Interviewer: The target is a bacterial protein containing a response regulatory domain, and the binder is a nanobody.

Target sequence: MKINEDVLLSIPNLLLGEHIKVSLNATGYEVEHVEPKDVPERISEKKWDFVIVDLGAQNPKSIDKFPDLPQSIKTIGLVTHRDARIIPVWKKKGFNCVFRADFFNDPGKFLFPEDG

Starting nanobody: QVQLQESGGGLVQAGGSLRLSCAASGNTSRIFISGWYRQAPGKEREFVASIANSGRTVYADSVKGRFTISRDNAKNTVYLQMNSLKPEDTAVYYCAVLYRYSRFDDDETDYWGQGTQVTVSS

This is the structural model for those sequences.
Amino acid sequence: MKINEDVLLSIPNLLLGEHIKVSLNATGYEVEHVEPKDVPERISEKKWDFVIVDLGAQNPKSIDKFPDLPQSIKTIGLVTHRDARIIPVWKKKGFNCVFRADFFNDPGKFLFPEDG
Amino acid sequence: QVQLQESGGGLVQAGGSLRLSCAASGNTSRIFISGWYRQAPGKEREFVASIANSGRTVYADSVKGRFTISRDNAKNTVYLQMNSLKPEDTAVYYCAVLYRYSRFDDDETDYWGQGTQVTVSS
């Protein structure tokens, strides 16, 4: 099931980031890992089909630098309970916010939802 | 707090097998992902395999089909079974775990082992 889709991935934790990147590559995605500081600019520079960002690693002051993402883009924004007050702001930017602990426990549930 | 103890490295002929073990002690219930990385002399550290709490496994292309990562929850131990070993697999192998300080707090950190040498002779 390869779908030549471009993925922006920004998960700075080495073990998790590689786990996700390799999982996506194995199914045919073209994955670009982007450092947290570069995400606001890079997300606007290319037409992305899937955007996966650890929002807990983003500087809160950078939220306004993010574009509003079209609803046509598949997104996952990893958040923590400490981020609760800013979750609505990230959702308004177009992120589907998922708690990082839930994502870590079963990433495939969110990456490859119940189509098979 | 978690401590990792690696074992099982050594010298083996090409085509041979080794099983690496990574025994975790301490607050092991807070480990989310366990994995193996390796570093050959003069090269950058590279991903080998990882296993999530769900049991999902991921492998680097260079080891897929030859290596198997597994976990024994009763022993708090992660294994890397390495079959059909090649000289290119020669490296120091590092165990690593992603650890969460509290189940109510999403702060995470990585713990790394000291490494175990695997040498595959031609």
């Amino acid at each position: 099931m390869k779908i030549n889709e471009d993925v922006l991935l920004s998960i700075p934790n080495l073990l998790l980031g590689e786990h996700i990147k390799v999982s996506l590559n194995a199914t045919g995605y073209e994955v670009e890992h982007v450092e947290p500081k570069d995400v606001p600019e890079r997300i606007s520079e290319k037409k992305w089909d899937f955007v996966i960002v650890d929002l807990g690693a983003q500087n809160p002051k950078s939220i306004d630098k993010f574009p509003d993402l079209p609803q046509s883009i598949k997104t996952i924004g990893l958040v923590t309970h400490r981020d609760a007050r800013i979750i609505p702001v990230w959702k308004k930017k177009g992120f589907n916010c998922v708690f990082r602990a839930d994502f870590f426990n079963d990433p495939g549930k969110f990456l490859f939802p119940e189509d098979g | 707090q978690v401590q990792l103890q690696e074992s099982g490295g050594g010298l083996v002929q090409a085509g041979g097998s080794l099983r690496l073990s990574c025994a975790a002690s301490g607050n092991t219930s807070r480990i989310f992902i366990s994995g193996w990385y390796r570093q050959a002399p003069g090269k950058e550290r590279e991903f080998v395999a990882s296993i999530a709490n769900s049991g999902r496994t991921v492998y680097a292309d260079s080891v897929k089909g030859r290596f198997t990562i597994s976990r024994d929850n009763a022993k708090n131990t992660v294994y890397l079974q390495m079959n059909s070993l090649k000289p290119e697999d020669t490296a120091v192998y590092y165990c690593a775990v992603l650890y969460r300080y509290s189940r109510f707090d999403d702060d995470e950190t990585d713990y790394w082992g000291q490494g175990t040498q695997v040498t595959v002779s031609s």

Where do they meet?

Designer: The site takes in the target's helical stretches around Leu15 and His19 and around Phe104, plus loop residues such as Asn13 and His81. Numbering is sequential along each chain, not by an antibody scheme. All structures and outcomes here are computed predictions, not measurements.

Interviewer: The binder's Asp105, in CDR3, only grazes target Arg82. How would you describe the impact of D105S on binding?

Designer: Negligible, the prediction suggests. Serine finds no steady partner, so the charge here seems dispensable. The starting sequence remains the working design.

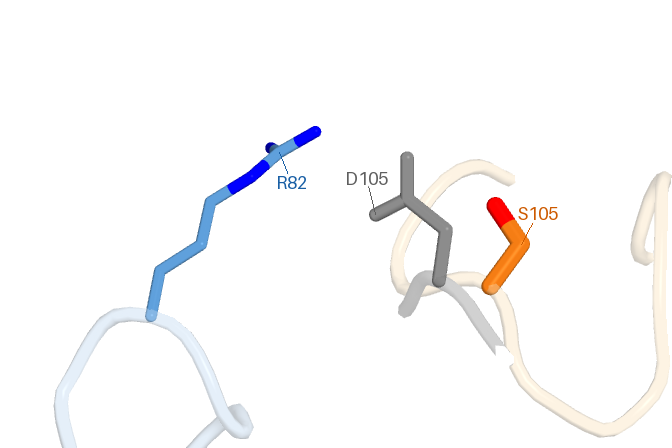
D105S is shown near target Arg82, with the old side chain gray, the new one orange and the target blue. These views use one predicted model apiece and draw its polar contacts as dashes; only those that persist from model to model count as bonds in the text.

Interviewer: Gly35, in CDR1, brushes target Leu15. Tell me whether G35M affects binding.

Designer: It seems to: predicted binding weakens sharply, so glycine stays. No reliable bound arrangement emerges, perhaps because there is no room for methionine.

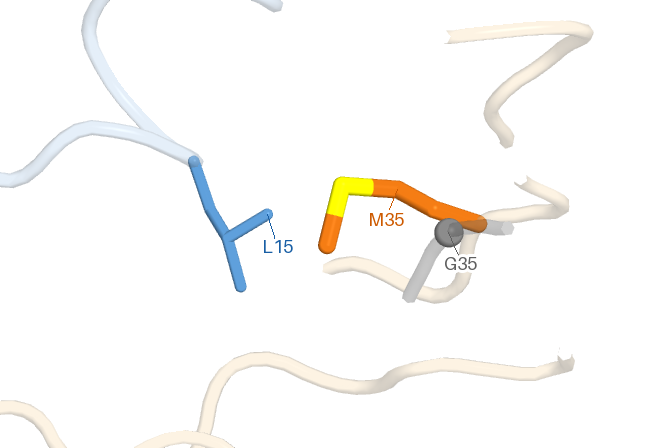
G35M is shown beside target Leu15.

Interviewer: Leu98, in CDR3, rests against target Phe104. Would the L98S variant bind better or worse than the working design?

Designer: Better, by prediction, and it becomes the working design. Serine hydrogen-bonds to target Asn13, which in these surroundings may outweigh the lost packing and a lost hydrogen bond between binder Asp106 and target His81.

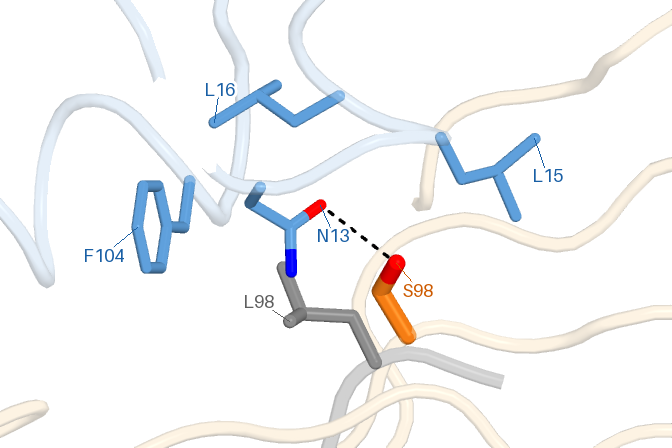
L98S is shown with target Asn13, Leu15, Leu16 and Phe104.

Interviewer: Ile33, in CDR1, lies against target Leu15, Leu16 and His19. What is the impact of I33V?

Designer: Strongly negative in the model, so isoleucine stays. Valine keeps both leucines but misses His19, and contacts shift elsewhere. Isoleucine's extra carbon probably helps fill this patch.

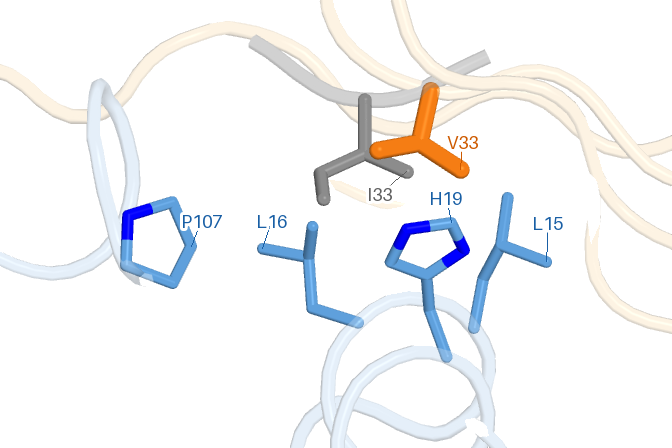
I33V is shown with target Leu15, Leu16, His19 and Pro107.

Interviewer: Binder Phe32 touches target Phe104, while binder Ser98 and Asp110 hydrogen-bond to target Asn13. Do F32N, S98N and D110Q together affect binding?

Designer: They seem to: modelled binding weakens, and none is kept. Both asparagines retain the old partners, and Asn98 adds target Leu15, but the longer Gln110 loses its hydrogen bond. That may contribute, though no substitution is isolated.

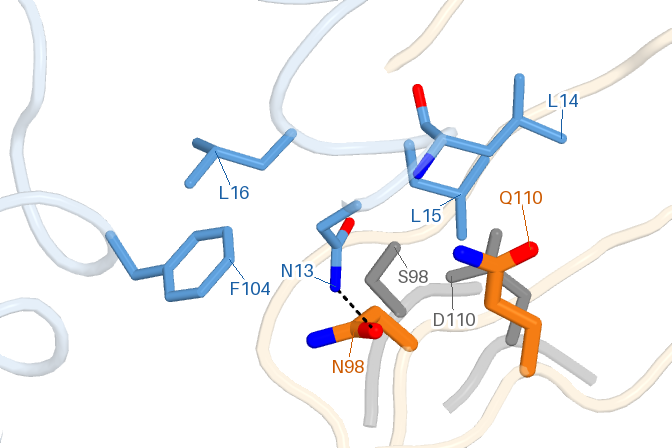
S98N and D110Q are shown with target Asn13, Leu14, Leu15, Leu16 and Phe104.

Interviewer: Ala52, in CDR2, hardly reaches target His19 and Pro107, and binder Asp105 has no stable contact. Would A52D with D105S bind better or worse?

Designer: Better than the working design, the model suggests, and both carry forward. Asp52 packs against both target residues and hydrogen-bonds to His19, whose ring can donate to a carboxylate. Ser105 has no partner and was neutral alone, so A52D probably supplies the gain.

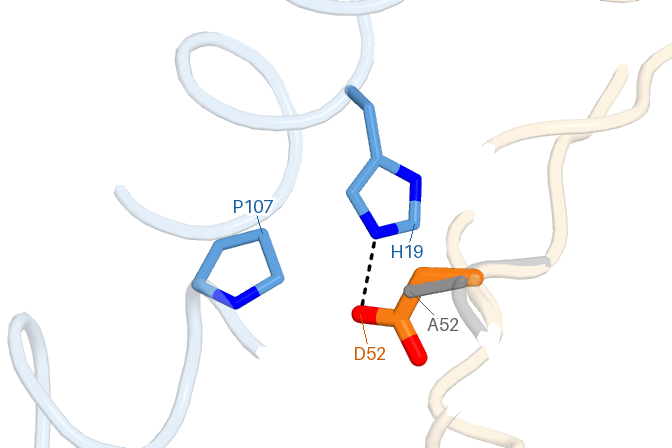
A52D is shown with target His19 and Pro107.

Interviewer: Binder Asp52 now holds target His19, and binder Asp110 still bonds to target Asn13. How would you describe the impact of D52F with D110Q?

Designer: Negative, as predicted binding goes, so both aspartates stay. Phe52 lies on target Leu16, His19 and Pro107, and Gln110 on target Leu14. Both positions trade hydrogen bonds for packing, apparently a poor exchange, and binder Glu108 loses its salt bridge to target Arg100.

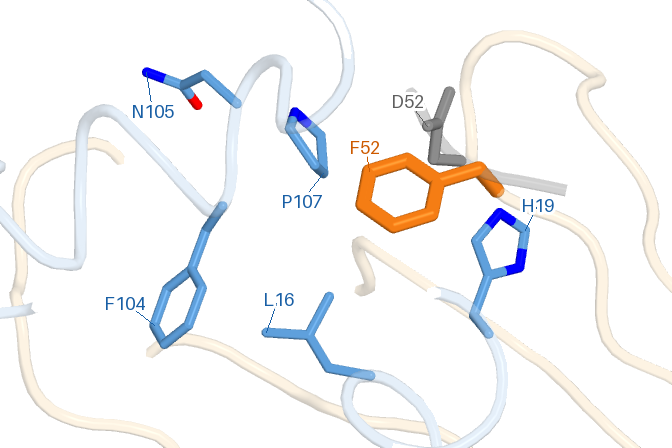
D52F is shown with target Leu16, His19, Phe104, Asn105 and Pro107.

Interviewer: Binder Ser98 and Asp110 bond to target Asn13. Binder Glu108 touches target Asn13 and Phe104 and pairs with target Arg100. Tell me whether combining S98L, E108A and D110N affects binding.

Designer: It seems to: predicted binding improves, giving a new working design. The restored Leu98 covers target Leu16 and Phe104, and Ala108 also meets that phenylalanine. Asn110 keeps the Asn13 bond and adds one to the backbone of target Leu15, as an amide can both donate and accept. Together these may outweigh the lost salt bridge.

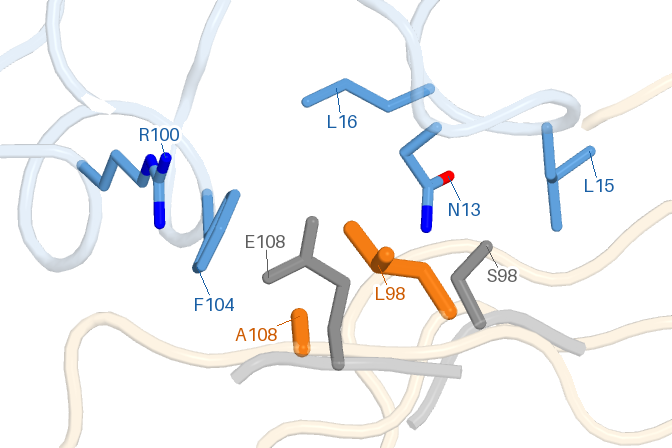
S98L and E108A are shown with target Asn13, Leu15, Leu16, Arg100 and Phe104.

Interviewer: Arg56, in CDR2, leans on target Phe112. Would the R56K variant bind better or worse?

Designer: Neither; it is predicted to be about the same, and arginine stays. Lysine only skims target His19 and Ser23, suggesting that the Phe112 contact contributes little.

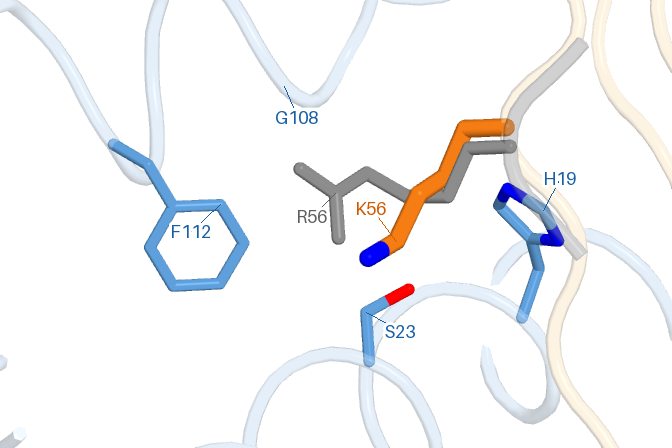
R56K is shown with target His19, Ser23, Gly108 and Phe112.

Interviewer: Binder Tyr59 and Ala96 lightly touch target Val22 and Leu15 respectively, and binder Leu98 covers target Leu16 and Phe104. What is the joint impact of Y59F, A96W and L98T?

Designer: Heavily negative, by prediction, so all are dropped. Phe59 stays peripheral and Trp96 presses on Leu15, but Thr98 makes only glancing contacts. Binder Asn110 loses its backbone bond, and binder Trp112 leaves target Leu14. Crowding by the new tryptophan or lost leucine packing could be responsible.

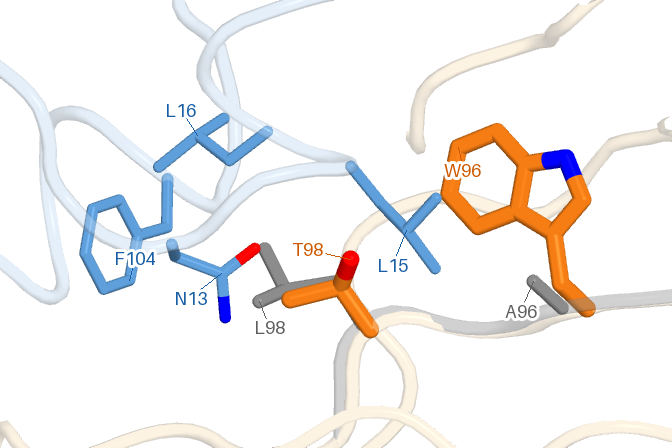
L98T and A96W are shown with target Asn13, Leu15, Leu16 and Phe104.

Interviewer: Ser50, in CDR2, hydrogen-bonds to target His19. Does S50T affect binding?

Designer: It doesn't appear to in the model, and serine stays. Threonine keeps the bond and adds packing on His19, so the shared hydroxyl is probably what counts.

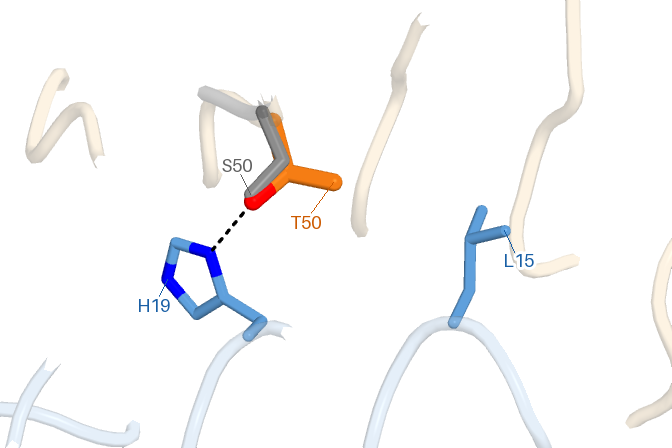
S50T is shown with target Leu15 and His19.

Interviewer: Binder Phe32 meets target Phe104 and Asn105, binder Arg56 meets target Phe112, and binder Val58 sits on target His19, Val22 and Ser23. Would a variant with F32Y, R56Q and V58Y bind better or worse?

Designer: Far worse, the prediction says, so the working design stands. Tyr58 keeps valine's partners, but Tyr32 and Gln56 scarcely reach the target, and binder Ile33 loses target Leu15. The larger tyrosines may displace the binder, though the effects cannot be separated.

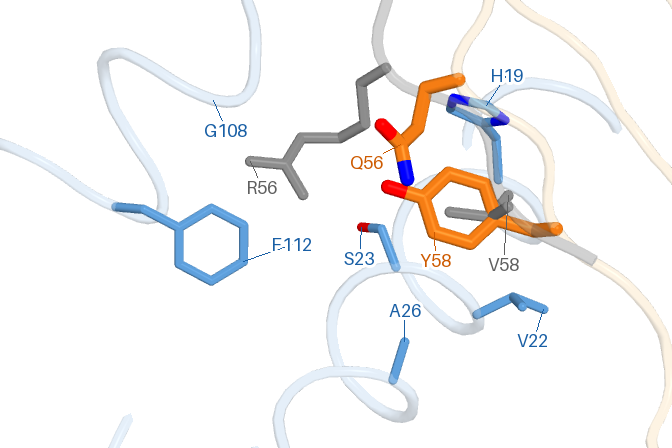
V58Y and R56Q are shown with target residues including His19, Val22, Ser23 and Phe112.

Interviewer: Binder Ile33 and Leu98 between them cover target Leu15, Leu16, His19 and Phe104, and binder Thr109 grazes target Asn13. How would you describe the impact of I33D, L98A and T109S?

Designer: Severely negative, as computed, and none is kept. The model cannot place the binder with confidence. Putting a charge against leucines while trimming nearby hydrophobic packing is a plausible cause.

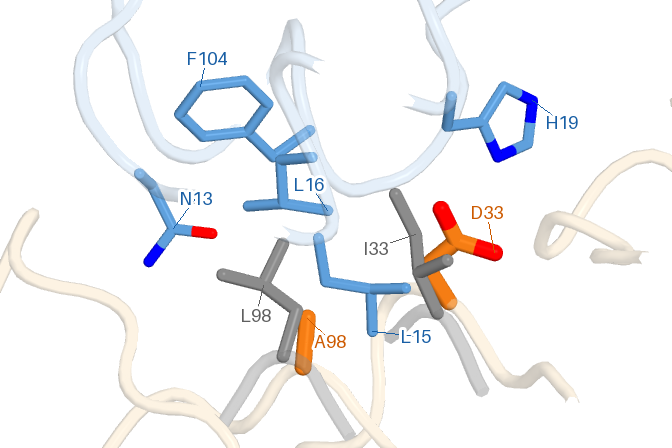
I33D and L98A are shown with target Asn13, Leu15, Leu16, His19 and Phe104.

Interviewer: In CDR3, the binder's own Arg100 touches target Ala101 and Phe104. Binder Asp106 rests on target Thr80 and hydrogen-bonds with target His81, Arg100 and Ala101. Tell me whether R100F with D106N affects binding.

Designer: Not appreciably in the prediction, so neither carries forward. Phe100 keeps arginine's partners and adds target Arg100. Asn106 touches target Arg82 but loses the His81 and Ala101 bonds, and binder Asp107 loses its salt bridges. The new packing and a bridge from binder Arg103 to target Asp102 may compensate.

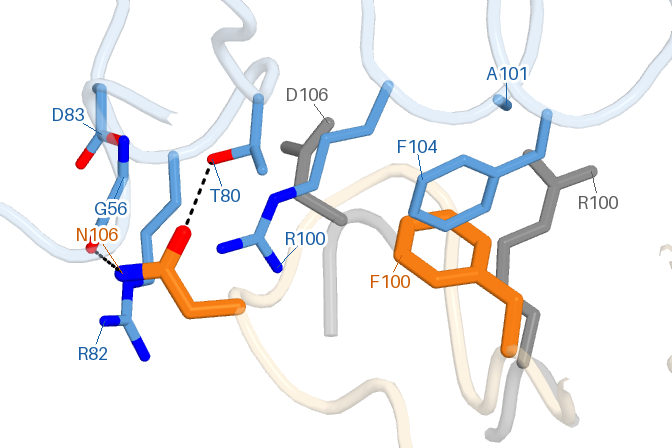
D106N and R100F are shown near target Thr80, Arg82, Arg100, Ala101 and Phe104, with the old binder overlaid on the new pose.

Interviewer: Binder Asp52 bonds to target His19 and packs against it and target Pro107. Would the D52N variant bind better or worse?

Designer: Much worse, by prediction, so aspartate stays. Asparagine still touches His19 but loses the hydrogen bond and Pro107. The side chains are nearly the same size, which points to the carboxylate as the feature that matters.

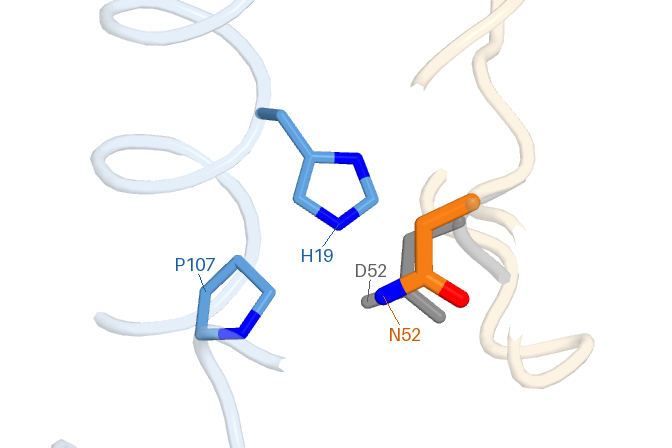
D52N is shown with target His19 and Pro107.

Interviewer: Binder Phe32 lies against target Phe104 and Asn105, while binder Ala96 just reaches target Leu15. What is the impact of F32V with A96I?

Designer: Positive, the model suggests, and both join the working design. Val32 keeps only the Phe104 contact, which binder Leu98 gives up, and Ile96 packs against Leu15. Better filling beside that leucine may explain the gain, but neither substitution appears alone.

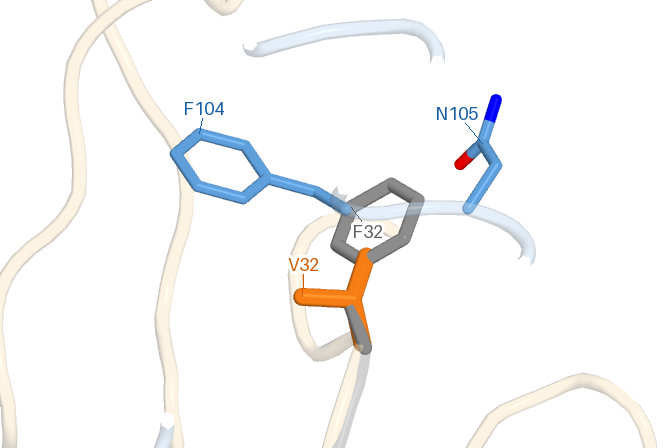
F32V is shown with target Phe104 and Asn105.

Interviewer: Binder Gly35 brushes target Leu15, and the binder's own Phe104 now rests on target His81. Binder Asp106 engages target Thr80, His81 and Arg100. Do G35S, F104L and D106S affect binding?

Designer: They seem to: predicted binding falls steeply, and all are discarded. Ser35 meets Leu15 while binder Ile33 loses it, Leu104 has no lasting contact, and Ser106 touches only target Arg100. Crowding at position 35 would fit the methionine result, but releasing His81 could matter as much.

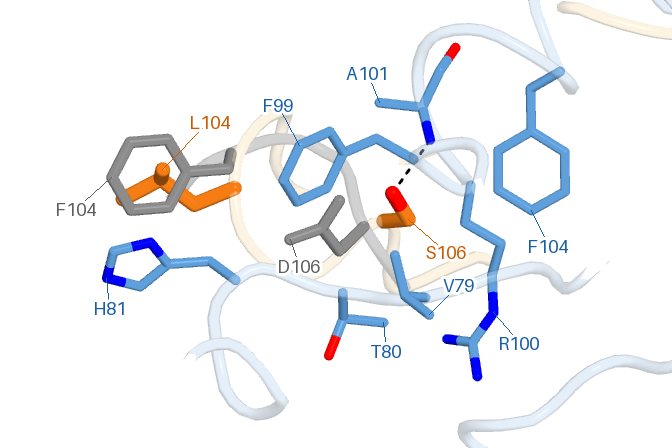
D106S and F104L are shown with target residues including Thr80, His81, Arg100 and Ala101.

Interviewer: Which design comes out best overall?

Designer: The one carrying F32V, A52D, A96I, D105S, E108A and D110N. It is predicted to bind far better than the starting nanobody, with a confidently modelled interface.

Final sequence: QVQLQESGGGLVQAGGSLRLSCAASGNTSRIVISGWYRQAPGKEREFVASIDNSGRTVYADSVKGRFTISRDNAKNTVYLQMNSLKPEDTAVYYCIVLYRYSRFSDDATNYWGQGTQVTVSS

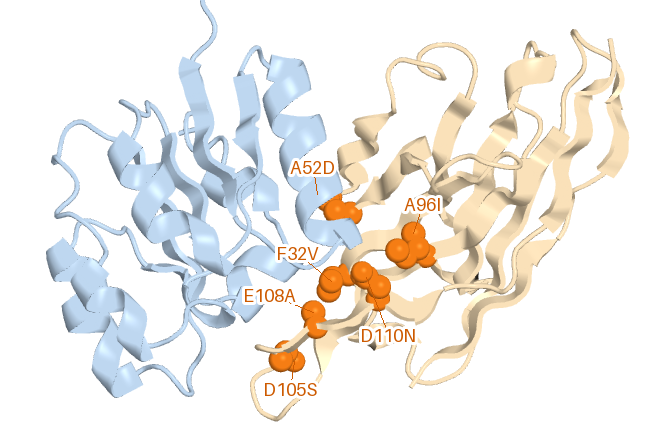
The whole final complex is shown with the target pale blue, the binder pale orange and the side chains that differ from the start as orange spheres.

Interviewer: What does this target want from a binder?

Designer: The predictions favor closely fitted hydrophobic side chains over its leucines: binder Ile33, Ile96 and Leu98 on target Leu15 and Leu16, and framework Tyr37 and Trp112 on target Leu14. Position 98 seems to depend on its neighbors, since serine is preferred there in the starting sequence. Small nonpolar residues, binder Val32 and Ala108, suffice against target Phe104.

Around that core, they favor specific polar partners. Target His19 suits an aspartate at binder position 52 and a small hydroxyl side chain at 50, while target Asn13 pairs with binder Asn110. Binder Asp106 and Asp107 engage target His81, Arg82 and Arg100, although other contacts seem able to replace theirs.

The clearest things to avoid, each predicted from a single substitution, are shortening binder Ile33, neutralizing Asp52 and putting bulk at Gly35. Glutamine at 110, tryptophan at 96 and tyrosines at 32 and 58 are also suspect, but that evidence comes only from combined substitutions.